Researcher: The target is an integrase from Rhizobium, possibly just one domain of it.

Target sequence: MSNPLTWRDDIYRRLAKSGAVDVGAVYPPKAGGRLWRWRIWLTASGTKAEGTSGTEAEAQRRVEERFQQFLTAASLSPSGSD

Starting antibody Fv, numbered sequentially along each chain: VH: QVQLQESGPGLVAPSQSLSITCTVSGFSLTDHYVNWVRQPPGKGLEWLGMINSDGTTSYNSALKSRLSISKDNSKSQVFLKMNSLHTDDTARYYCARSIFSGLDYWGQGTTLTVSS VL: DIVLTQSPASLSASVGETVTITCRASGNIDSRLAWYQQKQGKSPQLLVYYASNLADGVPSRFSGSGSGTQYSLKINSLQPDDFGSYYCQHSYKPPFTFGGGTKLEIK

The two are predicted to dock like this:
Amino acid sequence: MSNPLTWRDDIYRRLAKSGAVDVGAVYPPKAGGRLWRWRIWLTASGTKAEGTSGTEAEAQRRVEERFQQFLTAASLSPSGSD
Amino acid sequence: QVQLQESGPGLVAPSQSLSITCTVSGFSLTDHYVNWVRQPPGKGLEWLGMINSDGTTSYNSALKSRLSISKDNSKSQVFLKMNSLHTDDTARYYCARSIFSGLDYWGQGTTLTVSS
Amino acid sequence: DIVLTQSPASLSASVGETVTITCRASGNIDSRLAWYQQKQGKSPQLLVYYASNLADGVPSRFSGSGSGTQYSLKINSLQPDDFGSYYCQHSYKPPFTFGGGTKLEIK
């Protein structure tokens, strides 16, 4: 499965990019917590736009999954899709 | 391997200007912030400023009239310029990469001596 | 500007002891605080980011805690390799100031 998102640092979070557009973020656990948090700003109707995961990598995968669900629901193709 | 390495003039006279180059490898300047930090001999750490992935900058309030940070993404270089040097600017100068409210990789630093 | 007040300024302790270094911010920094260790003649090394997350390779005997304006770095079972200087830094809003440092000496 191709991954159209790349990631950039934003001091306290890491942002998911589709080309030049920021579409989501992951956040490290706050003091006292162990869970990474993730958020996406565009999502398919009926899917969650935020959640938690045990690792940064899992949190990033959640954002990527939601972005794919958004593209499918919007009838769009990601850049570099096979 | 993420690496940062500073290079600068070593010795500069008062009232002159400083230019230090930070060369980075193992990451892209379009994806990460780079910070400048200095440490006078025997003293603590002082944040000087940063340049974010889109080229916007922030500076230490006390020094901002004398500081300029810029970069060249294609050369993987970040530049620190400081005007009107004082002997109090004698320090080791570091560049460092940001991650999640921390500076995870630091250069070895380069020493600037400001002496008449 | 947000000022970080670090205490103690210096500290002597024996191998095997537990020590705590504190960092107090002049305003809320929302857990956007890092801790660094610096050994003589070396670059600083990140220990803790975002108040409580250990950087890669940092032993679990280090821990960070706190919220709001009050933060701590705890070192359990001090080892000879732990001596040096420790700094806190916030990244809530520029300027991203450092604390004044704590020099830890091992008896």
């Amino acid at each position: 499965m191709s991954n159209p998102l790349t990631w950039r640092d934003d001091i306290y979070r890491r942002l998911a990019k589709s080309g030049a557009v920021d579409v989501g973020a992951v956040y490290p656990p706050k003091a006292g917590g162990r869970l990474w948090r993730w958020r996406i700003w565009l999502t398919a109707s009926g899917t969650k736009a935020e959640g938690t995961s045990g690792t940064e990598a899992e949190a990033q995968r959640r954002v990527e999954e939601r972005f794919q669900q958004f593209l499918t629901a919007a009838s769009l193709s990601p850049s570099g899709s096979d | 391997q993420v690496q940062l390495q500073e290079s600068g003039p070593g010795l500069v006279a008062p009232s002159q200007s400083l230019s230090i180059t930070c060369t980075v490898s193992g990451f892209s300047l379009t994806d990460h912030y780079v910070n400048w930090v200095r440490q006078p001999p025997g003293k603590g750490l002082e944040w000087l400023g940063m340049i974010n992935s889109d080229g916007t900058t922030s500076y230490n309030s006390a020094l901002k009239s004398r500081l300029s940070i810029s970069k060249d993404n294609s050369k993987s270089q970040v530049f620190l310029k400081m005007n009107s040097l004082h002997t109090d600017d004698t320090a080791r100068y570091y560049c460092a990469r940001s991650i999640f409210s921390g500076l995870d990789y630091w250069g070895q630093g380069t020493t600037l001596t400001v002496s008449s | 500007d947000i000022v970080l007040t670090q205490s103690p300024a210096s500290l002597s302790a024996s191998v095997g002891e537990t020590v705590t270094i504190t960092c107090r911010a002049s305003g809320n920094i929302d857990s956007r605080l890092a801790w660094y260790q610096q050994k003589q003649g070396k670059s600083p090394q990140l220990l803790v980011y975002y108040a409580s997350n250990l950087a890669d390779g940092v032993p679990s005997r280090f821990s960070g805690s706190g919220s709001g304006t009050q933060y701590s770095l705890k070192i359990n079972s001090l080892q000879p390799d732990d001596f040096g200087s420790y700094y806190c830094q916030h990244s809530y809003k520029p300027p991203f100031t450092f604390g004044g440092g704590t020099k830890l000496e091992i008896k």

Modeller: All structures and binding outcomes here are computed, not measured.

Researcher: The first candidate is H:S101G, in heavy-chain CDR-H3, where the serine makes a backbone-to-backbone hydrogen bond with target Ile11. Is predicted binding tighter or looser?

Modeller: Neither, really, so the starting sequence remains the working design. Glycine keeps that bond, which needs no side chain, and light-chain L:Tyr50 picks up a contact with target Pro29.

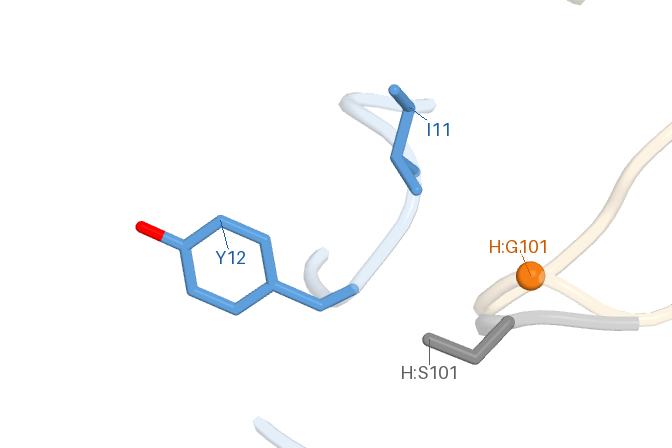
H:S101G beside target Ile11 and Tyr12, with the old side chain gray, the new one orange and target residues blue. In every panel, a dashed line is a polar contact in that particular model; the text counts only contacts that most of the models share.

Researcher: Take H:D31N and H:Y33L in CDR-H1. H:Asp31 touches target Arg8, bonds to the Asp9 backbone and forms a salt bridge with Lys17. H:Tyr33 lies against Asp9, Asp10 and Ile11, hydrogen-bonding to Asp10. Weaker or stronger in the model?

Modeller: Stronger, and both substitutions enter the working design. The salt bridge and the tyrosine's hydrogen bond disappear, but the other contacts survive and H:Ile99 now reaches Asp9. The smaller leucine may let the loops settle more closely, though either substitution could be responsible.

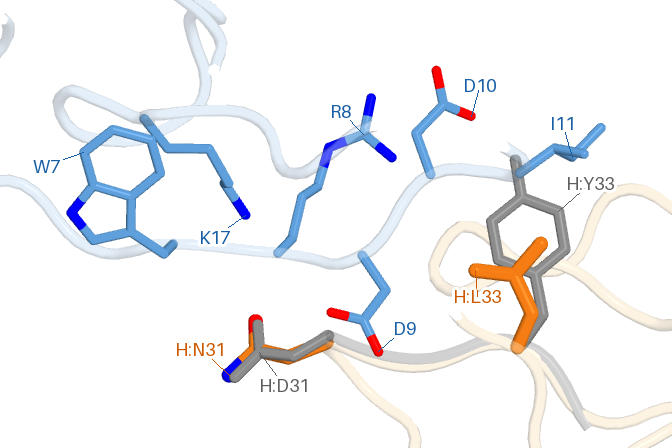
H:Y33L and H:D31N with target Trp7, Arg8, Asp9, Asp10, Ile11 and Lys17.

Researcher: H:N52E changes a CDR-H2 residue that grazes target Arg8 and Asp10, while L:K93Q changes a CDR-L3 residue with no lasting contact. Does this candidate lose or gain predicted affinity?

Modeller: It loses a great deal, and the pair is dropped. The glutamate sits near Asp10, and H:Leu33 loses Ile11. Repulsion between the negative charges is the likely cause, although the glutamine, still out of contact, isn't tested alone.

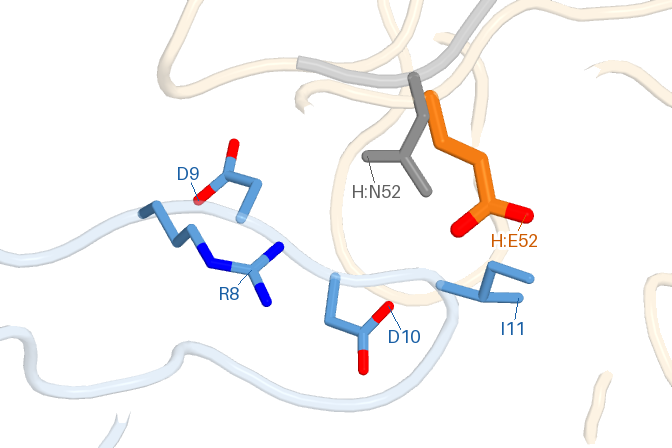
H:N52E near target Arg8, Asp9, Asp10 and Ile11.

Researcher: Now H:N31M, H:N52K, L:R32A and L:Y50I. H:Asn31 meets target Arg8 and the Asp9 backbone, and H:Asn52 skims Arg8 and Asp10. L:Arg32 in CDR-L1 rests on Tyr12, and L:Tyr50 in CDR-L2 on Tyr12 and Pro28. Is modelled binding gained or reduced?

Modeller: Reduced, so none is kept. Methionine preserves the old contacts and lysine makes a salt bridge with Asp10, but both light-chain positions let go of Tyr12. H:Ile99 loses Asp9 and Arg14, and H:Phe100 loses its backbone bond to Ile11, though H:Ser101 gains a bond there. These losses probably outweigh the new charge pair.

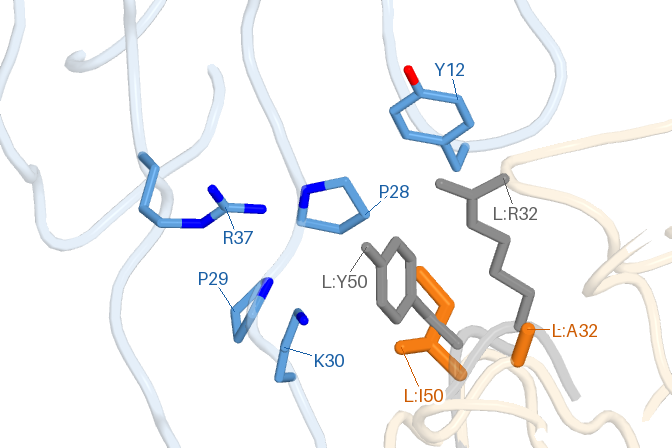
L:Y50I and L:R32A with target Tyr12, Pro28, Pro29, Lys30 and Arg37.

Researcher: L:Ser52 in CDR-L2 touches target Ala31, and L:Phe96 in CDR-L3 touches Ile11. Is predicted binding enhanced by L:S52L with L:F96W?

Modeller: No, it is sharply diminished, and the working design stands. The candidate has no reliable placement on the target, so its contacts can't be read. Both side chains grow, which makes crowding a possible explanation.

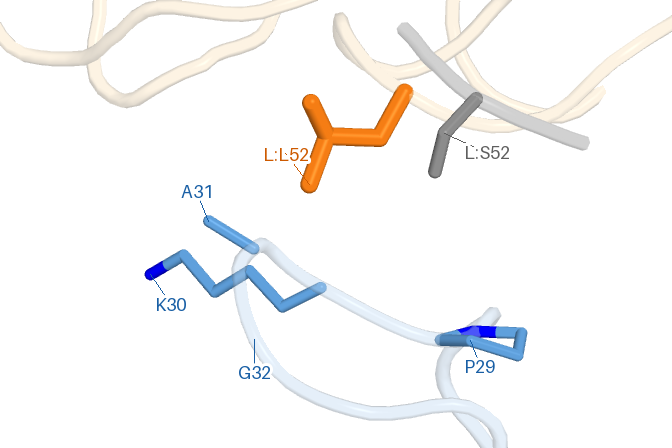
L:S52L beside target Pro29, Lys30, Ala31 and Gly32.

Researcher: H:His32 in CDR-H1 rests against target Asp9 and hydrogen-bonds to it, while L:Arg32 leans on Tyr12. Does the model give tighter or looser binding after H:H32L and L:R32K?

Modeller: Much looser, with no trustworthy bound structure, so both are discarded. Leucine's side chain can't hydrogen-bond to an aspartate, which may matter, but the lysine's effect can't be separated out.

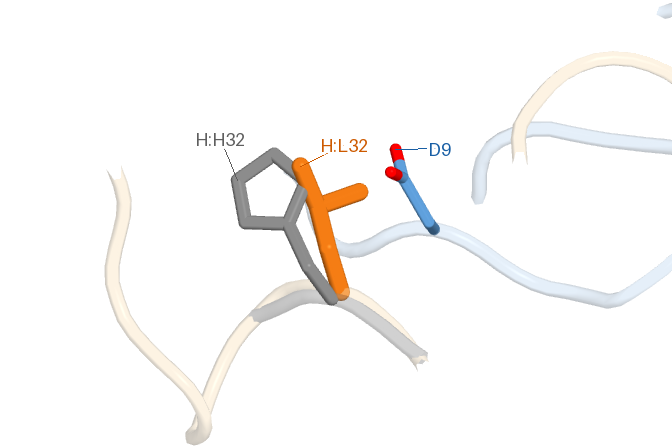
H:H32L near target Asp9, laid onto the earlier design's pose.

Researcher: Consider H:L33S, H:I99T, H:F100D and L:S52D. H:Leu33 covers target Asp9, Asp10 and Ile11, H:Ile99 touches Asp9 and Arg14, and L:Ser52 touches Ala31. H:Phe100 bonds to the Ile11 backbone and nestles among Arg13, Arg14, Pro28, Trp36 and Glu56. Is the prediction weaker or stronger?

Modeller: Far weaker, and nothing carries forward. No dependable pose emerges. The set strips away hydrophobic surface, and aspartate would put a negative charge near Glu56 where a ring used to sit. Those are plausible causes, but no substitution is isolated.

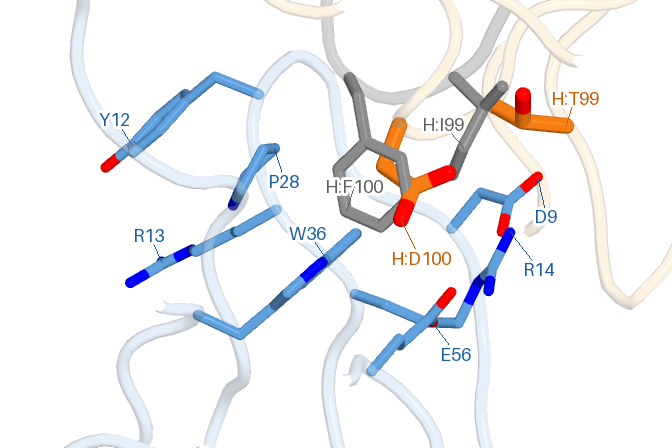
H:F100D and H:I99T laid onto the earlier design's pose, with target Asp9, Tyr12, Arg13, Arg14, Pro28, Trp36 and Glu56.

Researcher: L:R32F alone replaces the arginine lying against target Tyr12. Does expected affinity fall or rise?

Modeller: It falls steeply, so arginine stays. Phenylalanine still touches Tyr12, L:Tyr50 gains Pro29, and H:Ser101 gains a bond to the Ile11 backbone. However, H:Phe100 loses its own backbone bond, H:Leu33 loses Ile11, and H:Ile99 loses Asp9. The rigid ring may shift how the heavy chain sits.

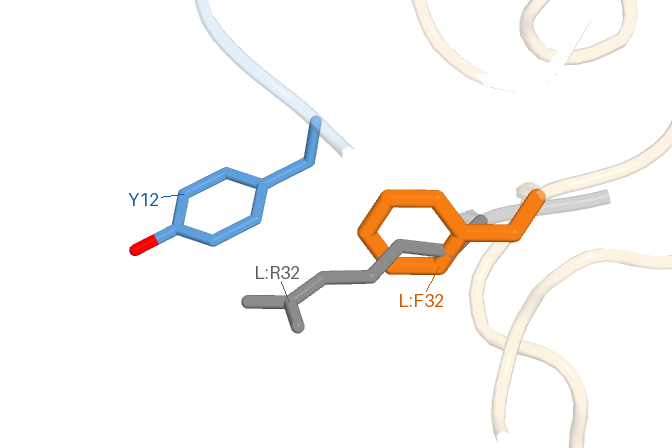
L:R32F beside target Tyr12.

Researcher: What about H:F100W, L:S31Y, L:Y50F and L:N53S? H:Phe100 occupies the site around target Arg13, Arg14, Pro28, Trp36 and Glu56. L:Ser31 grazes Ala31, L:Tyr50 contacts Tyr12 and Pro28, and L:Asn53 hydrogen-bonds to the Pro29 backbone. Is computed binding gained or reduced?

Modeller: Reduced, and the set is rejected. Tryptophan adds contact with Ile11 and Tyr12 but gives up Glu56 and the Ile11 backbone bond. L:Tyr31 rests on Ala31, L:Phe50 trades Tyr12 for Trp36, and L:Ser53 loses touch. H:Ser98 gains a bond to Asp9, while H:Leu33 and H:Ile99 shed contacts. The added packing seemingly fails to repay the lost bonds to the target's backbone.

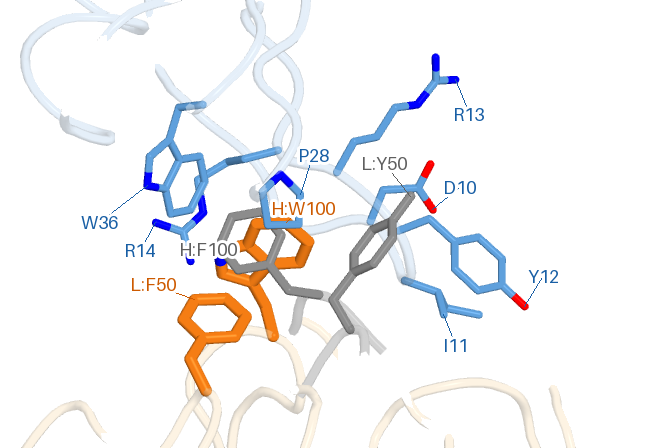
H:F100W and L:Y50F with target Asp10, Ile11, Tyr12, Arg13, Arg14, Pro28 and Trp36.

Researcher: L:R32N puts a shorter, neutral residue where arginine meets target Tyr12. Is binding predicted to be enhanced?

Modeller: Yes, enhanced, and it joins the working design. Asparagine only brushes Tyr12, and H:Ile99 loses Arg14, so the contacts don't explain the gain. Perhaps this spot benefits from less bulk or charge.

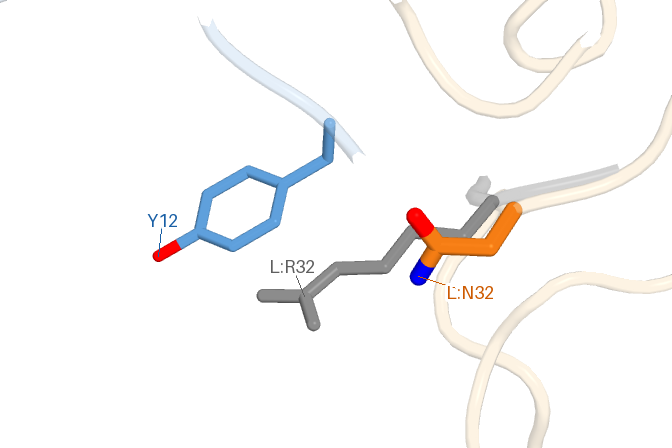
L:R32N beside target Tyr12.

Researcher: L:N32S shortens the side chain that now brushes target Tyr12. Tighter or looser, as modelled?

Modeller: Looser, so asparagine remains. Serine makes no lasting contact. Taken with arginine and phenylalanine, this suggests a preference for a mid-sized polar residue that just reaches Tyr12.

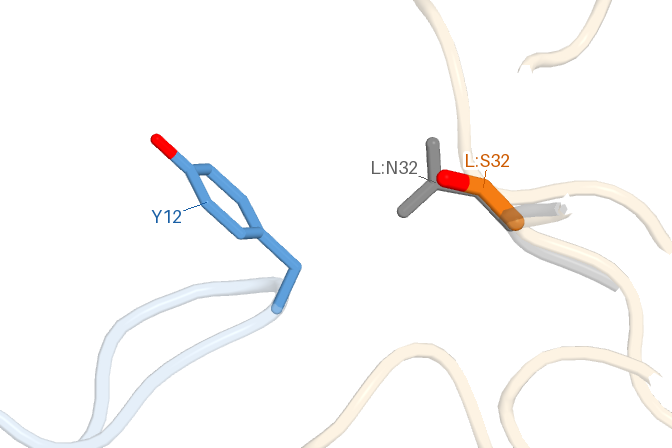
L:N32S beside target Tyr12.

Researcher: H:L33Y restores the original tyrosine where leucine lies against target Asp9, Asp10 and Ile11. Is predicted binding weaker or stronger?

Modeller: Much weaker, and leucine is retained. Tyrosine regains the hydrogen bond to Asp10 and touches Ile11, but it loses Asp9, and H:Ile99 swaps Asp9 for Arg14. The large ring seems to hinder the approach to Asp9. It also suggests that leucine contributed to the earlier gain alongside H:D31N.

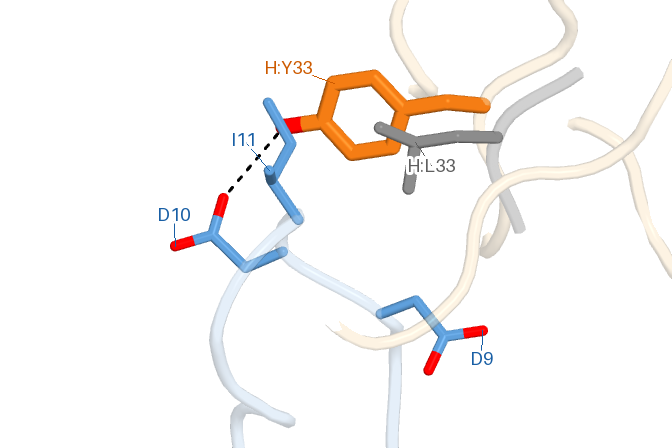
H:L33Y with target Asp9, Asp10 and Ile11.

Researcher: H:Ser98 in CDR-H3 has only a glancing contact with target Asp9. Does H:S98E lose or gain affinity in the prediction?

Modeller: It loses heavily and is set aside. The model finds no convincing way to dock it. A negative charge this close to Asp9 is probably unfavorable, especially if it has to be buried.

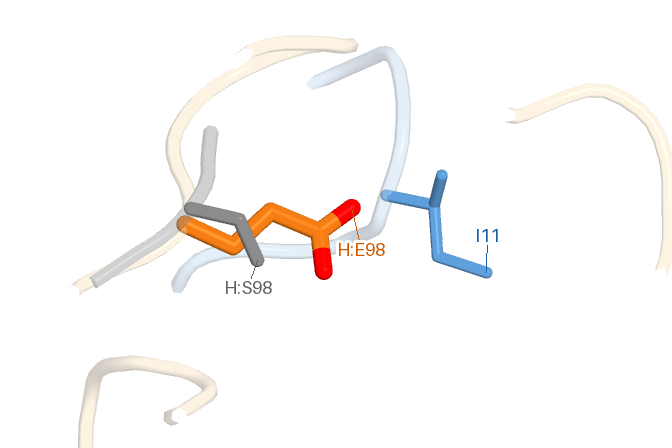
H:S98E near target Ile11, laid onto the earlier design's pose.

Researcher: Take H:L33A, H:F100L, H:S101T and L:S52A together. H:Leu33 covers target Asp9 through Ile11, H:Phe100 fills the site by Pro28 and Trp36, and L:Ser52 touches Ala31. Both H:Phe100 and H:Ser101 bond to the Ile11 backbone. Is expected binding gained or reduced?

Modeller: Greatly reduced, so the working design is unchanged. The pose is too uncertain to interpret. Smaller side chains at H:33 and H:100 could leave gaps, and branched threonine could distort the loop, but the blame can't be assigned.

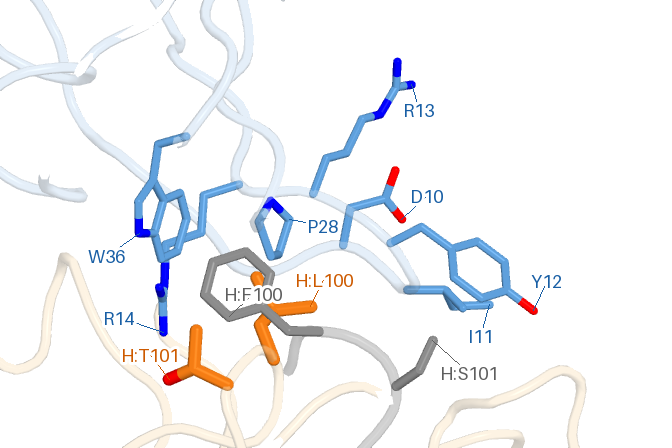
H:F100L and H:S101T with target Asp10, Ile11, Tyr12, Arg13, Arg14, Pro28 and Trp36.

Researcher: H:His32 and H:Ile99 both rest on target Asp9. Do H:H32Y and H:I99K enhance modelled binding?

Modeller: Yes, they do, and both are adopted. Tyrosine lies against Arg14 and hydrogen-bonds to it, while lysine runs alongside Arg14 and forms a salt bridge with Glu56. H:Asn31 gains Trp7, although H:Leu33 loses Asp10 and H:Met50 loses Ile11. The new polar partnerships probably account for the gain, which belongs to the pair.

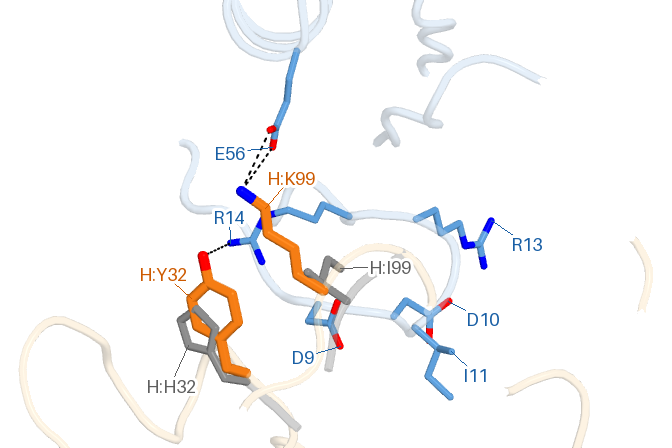
H:I99K and H:H32Y with target Asp9, Asp10, Ile11, Arg13, Arg14 and Glu56.

Researcher: H:Leu33 now touches target Asp9 and Ile11, and H:Ser101 keeps its backbone bond to Ile11. Is the prediction tighter or looser after H:L33H and H:S101G?

Modeller: Looser, so neither is kept. Both positions retain their contacts, and the H:Phe100 backbone even gains a bond to Asp9, so the contacts offer no clear explanation. Glycine was neutral earlier, which points tentatively to the histidine ring, though the background has since changed.

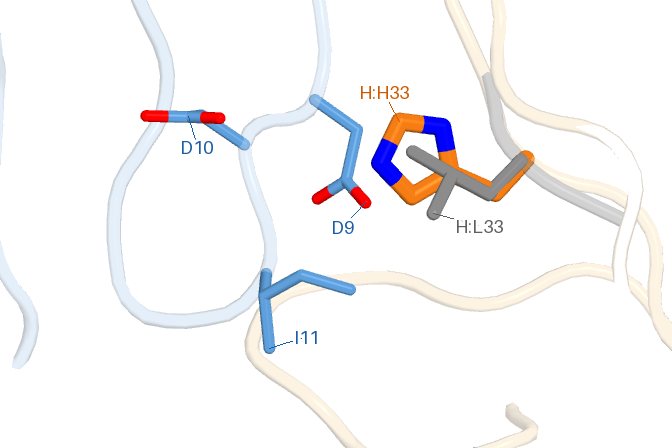
H:L33H with target Asp9, Asp10 and Ile11.

Researcher: Consider H:L33N, H:S53T, H:S98L and L:A51T. H:Leu33 contacts target Asp9 and Ile11, H:Ser53 and H:Ser98 graze Asp9, and L:Ala51 makes no regular contact. Weaker or stronger, as computed?

Modeller: Stronger, and all are carried forward. H:Asn33 hydrogen-bonds to Asp9 and H:Leu98 settles against Ile11, which L:Phe96 no longer touches. H:Thr53 skims Arg8 and Asp9, and L:Thr51 skims Ala31. The likely benefit is better-matched chemistry, with an amide facing the aspartate and a hydrocarbon facing the isoleucine, but individual contributions are unknown.

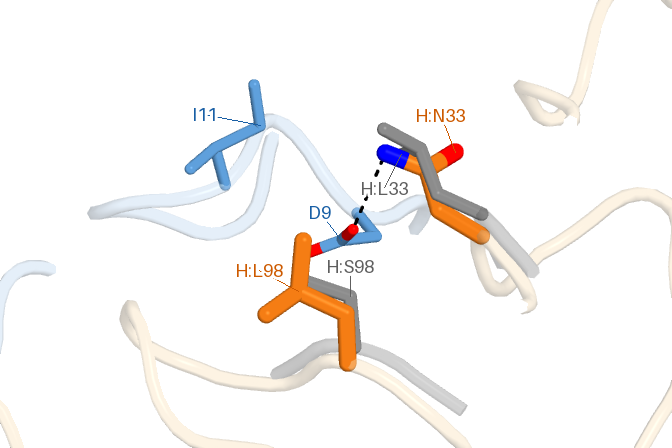
H:L33N and H:S98L with target Asp9 and Ile11.

Researcher: Which design is best overall?

Modeller: That last candidate, which has a confidently modelled interface and is predicted to bind far better than the start. It carries H:D31N, H:H32Y, H:Y33N, H:S53T, H:S98L, H:I99K, L:R32N and L:A51T.

Final sequence: VH: QVQLQESGPGLVAPSQSLSITCTVSGFSLTNYNVNWVRQPPGKGLEWLGMINTDGTTSYNSALKSRLSISKDNSKSQVFLKMNSLHTDDTARYYCARLKFSGLDYWGQGTTLTVSS VL: DIVLTQSPASLSASVGETVTITCRASGNIDSNLAWYQQKQGKSPQLLVYYTSNLADGVPSRFSGSGSGTQYSLKINSLQPDDFGSYYCQHSYKPPFTFGGGTKLEIK

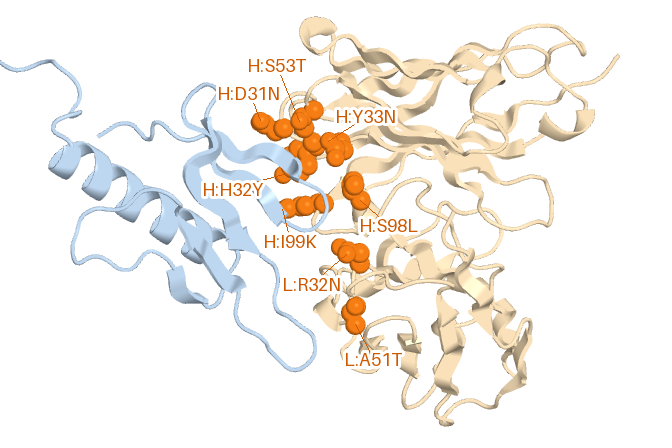
The whole final complex, with the target pale blue, the binder pale orange and side chains that differ from the start as orange spheres.

Researcher: What does this target want from a binder?

Modeller: The predictions favor a CDR-H3 whose backbone pairs with target Ile11 through H:100 and H:101, with phenylalanine at H:100 among Arg13, Arg14, Val26, Pro28, Trp36 and Glu56. Every candidate replacing that ring fares worse, though always with other substitutions present. Beside it, they favor hydrophobic leucine at H:98 against Ile11 and positive lysine at H:99 for Glu56.

In CDR-H1, they favor asparagines at H:31 and H:33 engaging Asp9, with tyrosine at H:32 against Arg14. On the light chain, the preferred design has mid-sized, polar L:Asn32 and aromatic L:Tyr50 against Tyr12 and Pro28, while L:Ser52 and L:Asn53 bond to the backbone of target Ala31 and Pro29.

The predictions argue against acidic side chains near target Asp9 and Asp10, rings at H:33 or L:32, and changes that cost H:Phe100 its backbone bond to Ile11.